# Mutating a nanobody against a Pontibacter DUF4430 protein

The target is a DUF4430 domain-containing protein from Pontibacter.

Target sequence: MNKSKSIILALTLAVTALFSFKQYEQAASKETMTVIVSNRGGNMLVNISIAGDSSSFIQKRVKAENEHDYSGALQIIKAHQDKGWQIKNSSYTTSIEPDSDQDYYLYFLLEK

Starting nanobody, with both chains numbered sequentially: QVQLQESGGGLVQAGGSLRLSCAVSGSVSRIIIMGWYRQAPGKQREFVASIFFDNVQLYRDSVKGRFTISRDNAKNTVYLQMNSLKPEDTAVYYCNALIRLSKSSDEPYEYWGQGTQVTVSS

All structures and outcomes here come from computer prediction, and none is measured in an assay.

Round 1. According to the prediction, changing aspartate 106 to glutamine and glutamate 110 to tryptophan, both in the binder's CDR3 loop, makes it far worse at holding the target. In the parent (the best design so far), Asp106 forms salt bridges with target Arg40 and Arg61, while Glu110 hydrogen-bonds to target Ser49 and rests against Phe57. The variant has no reliable pose. Lost charge or added bulk could be responsible.

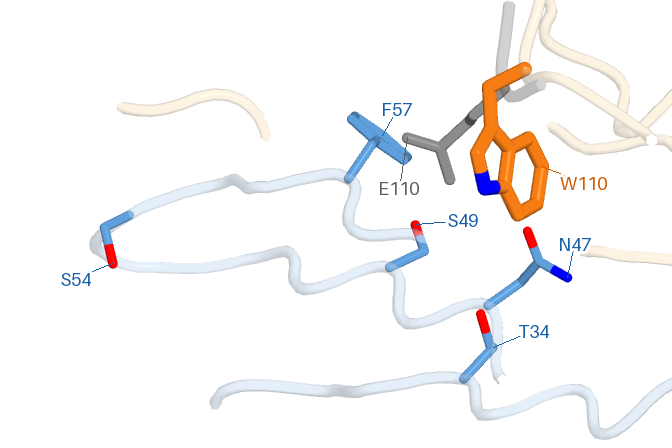
Glutamate 110 to tryptophan near target Ser49 and Phe57, with the old side chain gray, the new one orange and target residues blue. The close-ups each come from a single predicted structure, whose polar contacts are dashed; a bond that most other predictions lack is treated as absent in the text.

Round 2. When phenylalanine 52 to tryptophan in CDR2 and lysine 103 to isoleucine in CDR3 are applied, contact with the target should weaken sharply. The parent's Phe52 lies against target Thr93 and Tyr107, and its Lys103 pairs with target Asp99. The model cannot place the variant with confidence. Tryptophan may be too large, and isoleucine cannot form a salt bridge.

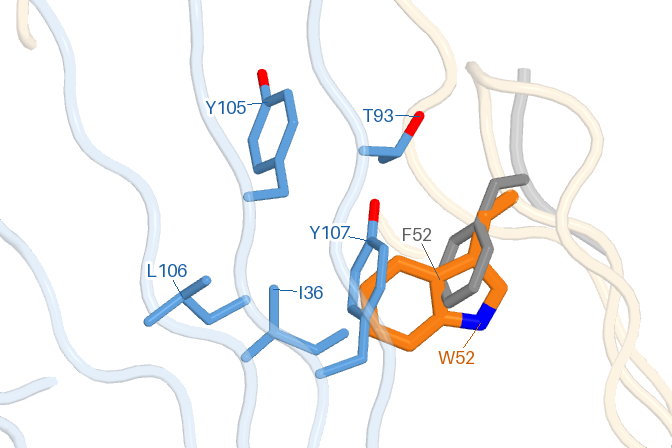
Phenylalanine 52 to tryptophan, overlaid on the parent's pose near target Thr93, Tyr105 and Tyr107.

Round 3. Lysine 103 to aspartate and glutamate 110 to arginine, when placed in the parent, shift predicted binding very unfavorably. Both CDR3 mutations reverse a charge, and no dependable pose emerges. Aspartate could repel target Asp99, the lysine's former partner, while arginine may fit poorly beside target Ser49 and Phe57.

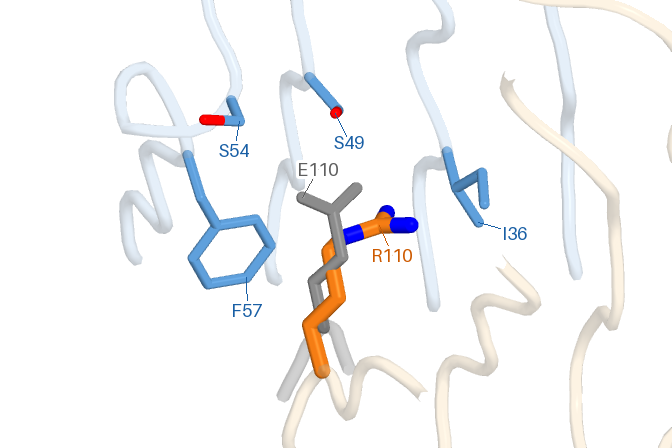
Glutamate 110 to arginine near target Ser49 and Phe57.

Round 4. For the variant with phenylalanine 52 to tryptophan, leucine 98 to aspartate and glutamate 107 to tyrosine, predicted affinity declines steeply. In the parent's CDR3, Leu98 covers target Ile36, Asn47 and Phe57, and Glu107 pairs with target Arg61. Burying aspartate on the largely nonpolar patch under Leu98 is probably costly, but with three mutations and an uncertain pose, the cause remains open.

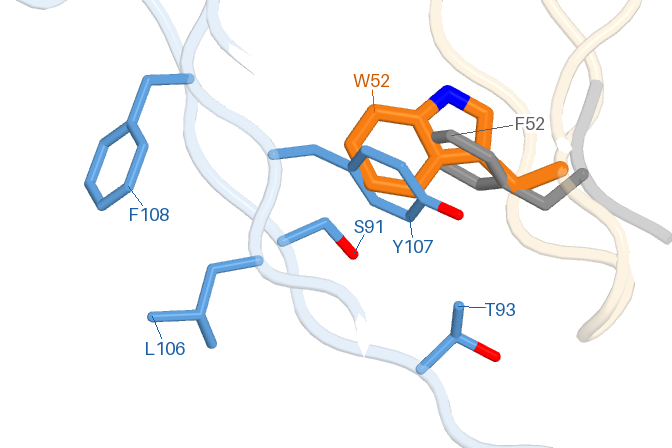
Phenylalanine 52 to tryptophan, superimposed on the parent's pose beside target Ser91, Thr93 and Tyr107.

Round 5. According to the prediction, phenylalanine 52 to tyrosine and proline 108 to threonine greatly loosen the binder's hold. In CDR3, Thr108 keeps proline's backbone hydrogen bond to target Gln59 and adds side-chain bonds to Asn47 and Gln59. However, binder Tyr52 retains target Tyr107 but loses Thr93, binder Phe53 leaves target Thr94, and binder Asp106 loses its salt bridge to target Arg40. New hydrogen bonds apparently cannot offset these losses.

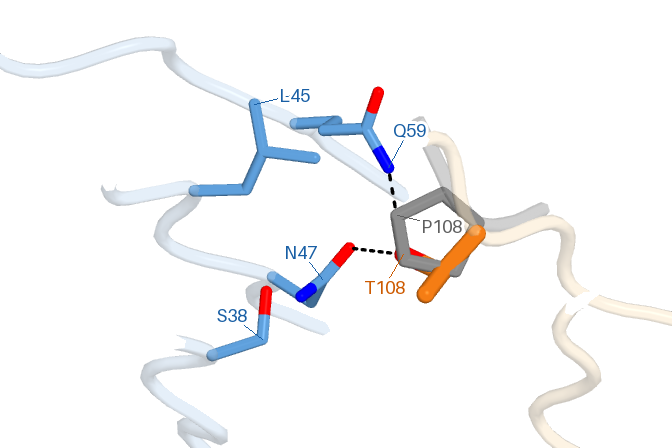
Proline 108 to threonine near target Asn47 and Gln59.

Round 6. When arginine 100 to asparagine and aspartate 106 to threonine are applied in CDR3, contact with the target should weaken greatly. The parent's Arg100, though close to the like-charged target Arg40, forms salt bridges with target Asp101 and Asp103 and a hydrogen bond to Tyr105. Short, neutral side chains cannot replace the ionic pairing of Arg100 and Asp106, which may explain why no trustworthy pose is found.

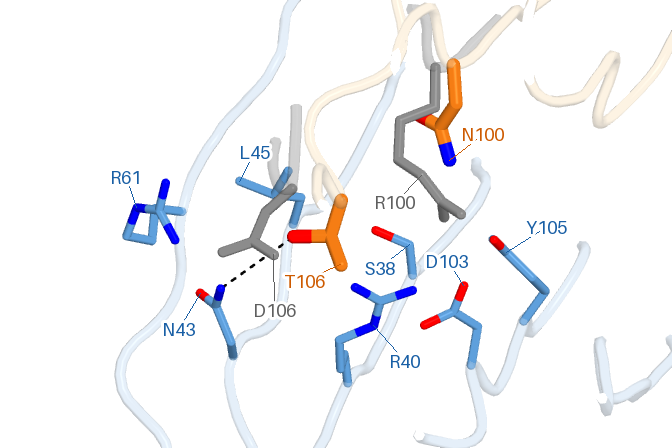
Arginine 100 to asparagine and aspartate 106 to threonine near target Arg40, Arg61 and Asp103.

Round 7. Valine 56 to asparagine and glutamate 107 to tyrosine, when placed in the parent, shift predicted binding favorably. In CDR2, Val56 only grazes target Ser91 and Thr93, whereas Asn56 hydrogen-bonds to target Ser91 and Tyr107, a plausible match of amide to hydroxyls. The binder's new Tyr107 still lies against target Leu45 and Gln59, and trades glutamate's salt bridge with Arg61 for packing and a hydrogen bond. This tyrosine was therefore probably not the main problem in round 4. Both mutations carry forward.

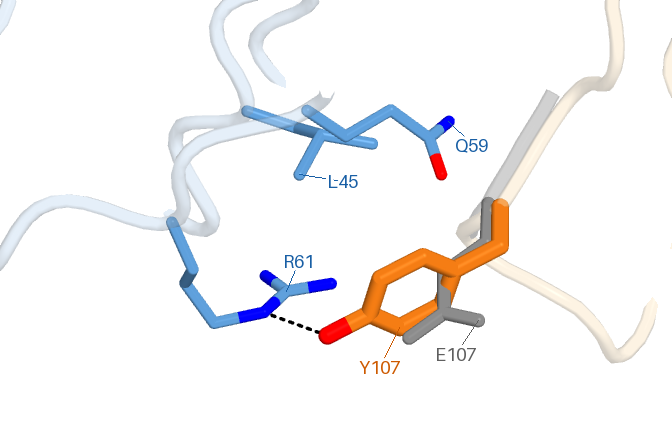
Glutamate 107 to tyrosine beside target Leu45, Gln59 and Arg61.

Round 8. For the variant with leucine 58 to asparagine and proline 108 to glutamate, predicted affinity improves. In CDR2, Asn58 preserves leucine's contact with target Tyr107 and turns packing on Asn89 into a hydrogen bond. Binder Glu108 keeps the backbone bond to target Gln59, lies along Leu45, and hydrogen-bonds to Ser38 and Asn47. These gains seem to outweigh losses elsewhere, including the salt bridge from binder Asp106 to target Arg61. This variant becomes the parent.

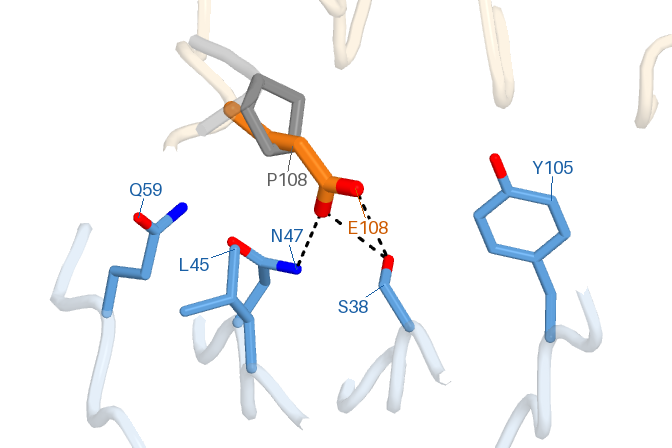
Proline 108 to glutamate among target Ser38, Leu45, Asn47 and Gln59.

Round 9. According to the prediction, phenylalanine 53 to tyrosine and aspartate 54 to serine in CDR2 leave the binder about as good at holding the target. Phe53 packs against target Thr93, Thr94, Ser95 and Tyr105, while Tyr53 only brushes Ser95 and Ile96. Ser54 replaces aspartate's packing on target Thr93 with hydrogen bonds to it and to the Thr94 backbone. Loss and gain may cancel, and the parent stays.

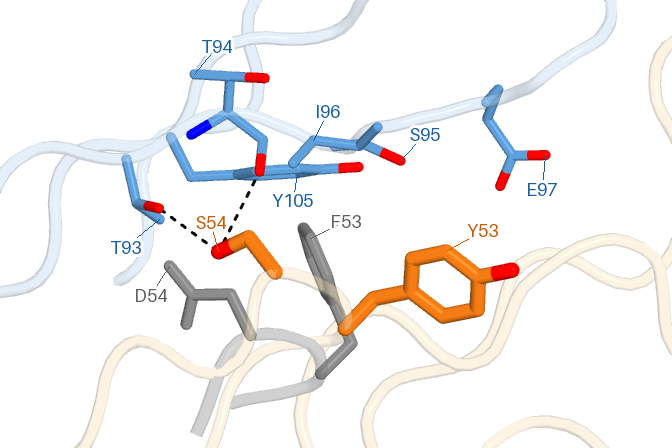
Phenylalanine 53 to tyrosine and aspartate 54 to serine along target Thr93, Thr94 and Ser95.

Round 10. When arginine 30 to lysine and tyrosine 107 to asparagine are applied, contact with the target should persist essentially unchanged. In CDR1, Lys30 keeps arginine's salt bridge to target Glu97 but loses the one to Asp103, along with hydrogen bonds to Ser95 and Tyr105. Binder Tyr107 makes only light contact in this parent, and its replacement hydrogen-bonds to target Arg61, perhaps compensating. Neither mutation is kept.

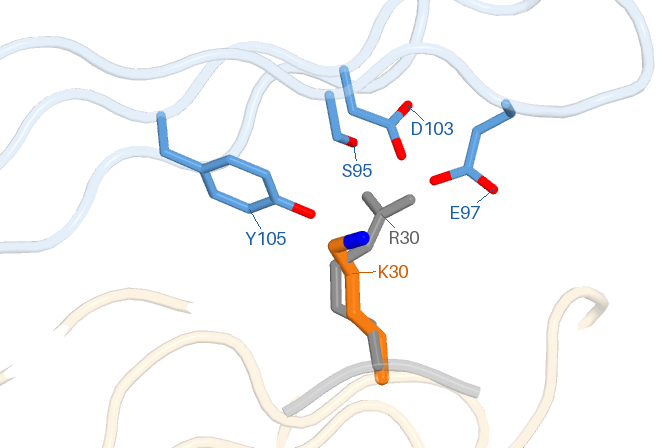
Arginine 30 to lysine near target Glu97, Asp103 and Tyr105.

Round 11. Asparagine 58 to lysine, serine 105 to tryptophan and tyrosine 107 to proline, when placed in the parent, shift predicted binding strongly for the worse. Binder Lys58 still touches target Asn89 and Tyr107 but loses the hydrogen bond to Asn89. In CDR3, Trp105 exchanges serine's backbone bond to target Arg40 for packing on Arg40, Asn43 and Arg61, while Pro107 makes little contact. Proline may distort the loop, though the contacts alone do not explain so large a drop.

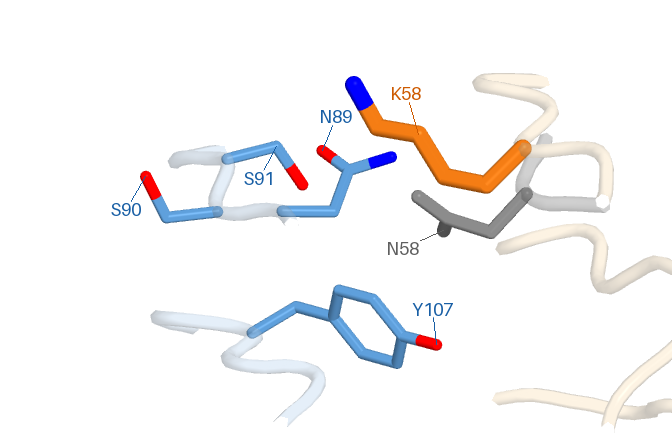
Asparagine 58 to lysine near target Asn89 and Tyr107.

Round 12. For the variant with arginine 30 to tyrosine, asparagine 58 to isoleucine and leucine 98 to phenylalanine, predicted affinity holds roughly steady. Binder Tyr30 gives up arginine's salt bridges but hydrogen-bonds to target Glu97. Binder Ile58 packs on target Asn89 and Tyr107 without a hydrogen bond. Binder Phe98 keeps leucine's contacts and reaches target Tyr105, so added packing may balance the polar losses. The parent is retained.

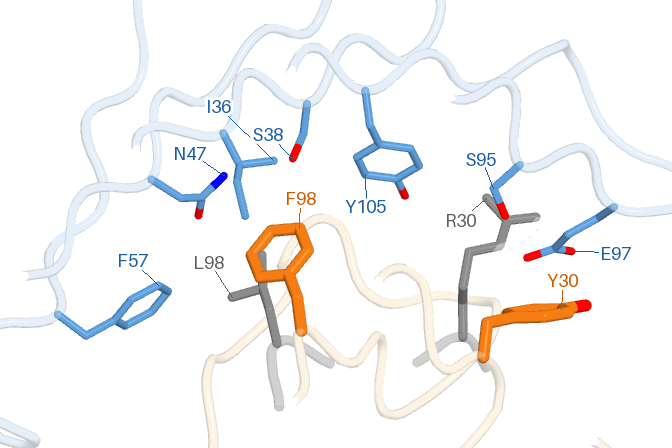
Leucine 98 to phenylalanine and arginine 30 to tyrosine, with target Ile36, Phe57, Glu97 and Tyr105.

Round 13. According to the prediction, phenylalanine 52 to lysine and asparagine 58 to valine make the binder far worse at holding the target. The variant has no convincing pose. Lysine would put a charge where the parent's ring meets target Thr93, Tyr105 and Tyr107. Since round 12 tolerates a branched nonpolar residue at binder position 58, lysine is the likelier cause.

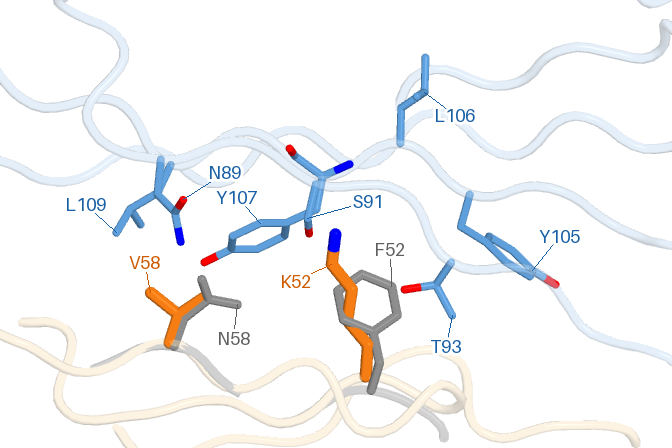
Phenylalanine 52 to lysine and asparagine 58 to valine, overlaid on the parent's pose near target Asn89, Thr93 and Tyr107.

Round 14. When asparagine 58 to lysine and lysine 103 to asparagine are applied, contact with the target should weaken drastically. The parent's hydrogen bond to target Asn89 and salt bridge to target Asp99 are both at stake, and the pose becomes unreliable. Lys58 and the loss of Lys103 each accompany earlier large declines, so either could contribute.

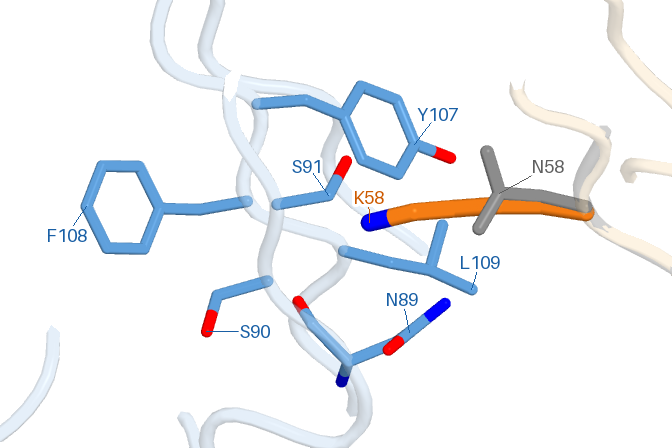
Asparagine 58 to lysine, superimposed on the parent's pose near target Asn89, Ser91 and Tyr107.

Round 15. Isoleucine 33 to asparagine, phenylalanine 52 to leucine and aspartate 54 to glycine, when placed in the parent, shift predicted binding favorably. In CDR1, Asn33 keeps isoleucine's contacts with target Ile36 and Tyr107. Binder Leu52 holds target Thr93 and Tyr107 but releases Tyr105, Gly54 scarcely reaches Thr93, and binder Phe53 loses much of its packing. Elsewhere, binder Lys103 gains a salt bridge to target Glu97, and framework Arg60 hydrogen-bonds to the backbone of target Ala28. Smaller CDR2 residues may let the binder settle better, though the local contacts do not explain the gain. All three mutations carry forward.

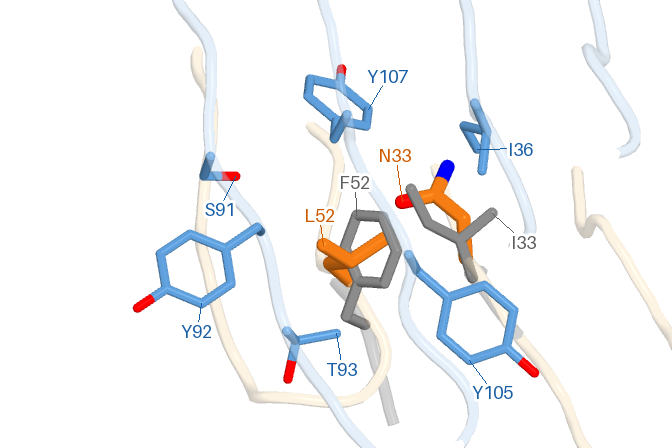
Phenylalanine 52 to leucine and isoleucine 33 to asparagine near target Ile36, Thr93 and Tyr107.

Round 16. For the variant with phenylalanine 53 to asparagine and leucine 98 to glutamine, predicted affinity declines. Binder Asn53 touches target Thr93 where the ring touched Ser95. Binder Gln98 hydrogen-bonds to target Asn47 and stays against Phe57 but loses Ile36, which probably prefers a nonpolar partner. The new bonds to target Glu97 and Ala28 also disappear. The parent stands.

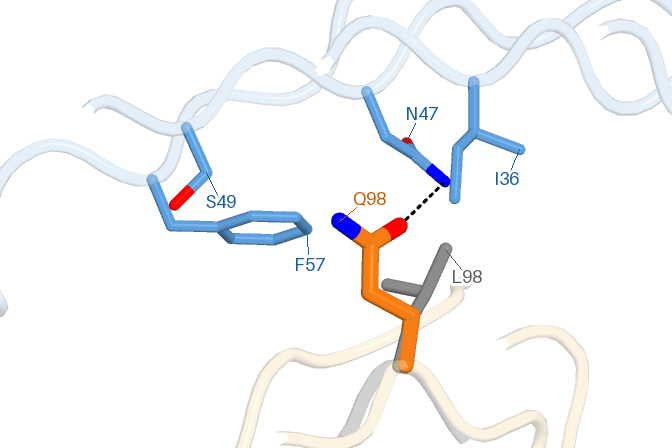
Leucine 98 to glutamine near target Ile36, Asn47 and Phe57.

The best design is that of round 15, which also inherits the mutations of rounds 7 and 8. It has a confidently modelled interface and is predicted to bind far better than the starting nanobody.

Final sequence: QVQLQESGGGLVQAGGSLRLSCAVSGSVSRIINMGWYRQAPGKQREFVASILFGNNQNYRDSVKGRFTISRDNAKNTVYLQMNSLKPEDTAVYYCNALIRLSKSSDYEYEYWGQGTQVTVSS

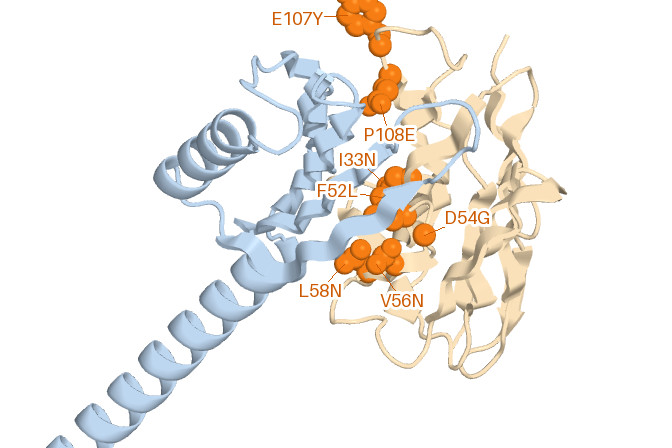
The final complex, with the target pale blue, the binder pale orange and the side chains that differ from the start as orange spheres.

Against this target, the predictions favor a nonpolar core with polar and charged partners around it. Because every round combines mutations, these preferences are inferences. Binder position 98 suits leucine or phenylalanine over target Ile36 and Phe57, and position 52 suits leucine or phenylalanine against target Thr93 and Tyr107. Asparagines at binder positions 56 and 58 suit target Ser91 and Asn89, while glutamates at 108 and 110 supply hydrogen bonds to target Ser38, Asn47 and Ser49. Binder Arg100 and Lys103 complement the target's acidic stretch from Glu97 to Asp103, and Asp106 is best kept near target Arg61. Binder positions 30, 54 and 107 appear more forgiving.

The predictions disfavor variants with tryptophan, tyrosine or lysine at binder position 52, polar residues at 98, lysine at 58, or the combination of Trp105 and Pro107. They also argue against removing the CDR3 charges at 100, 103, 106 and 110.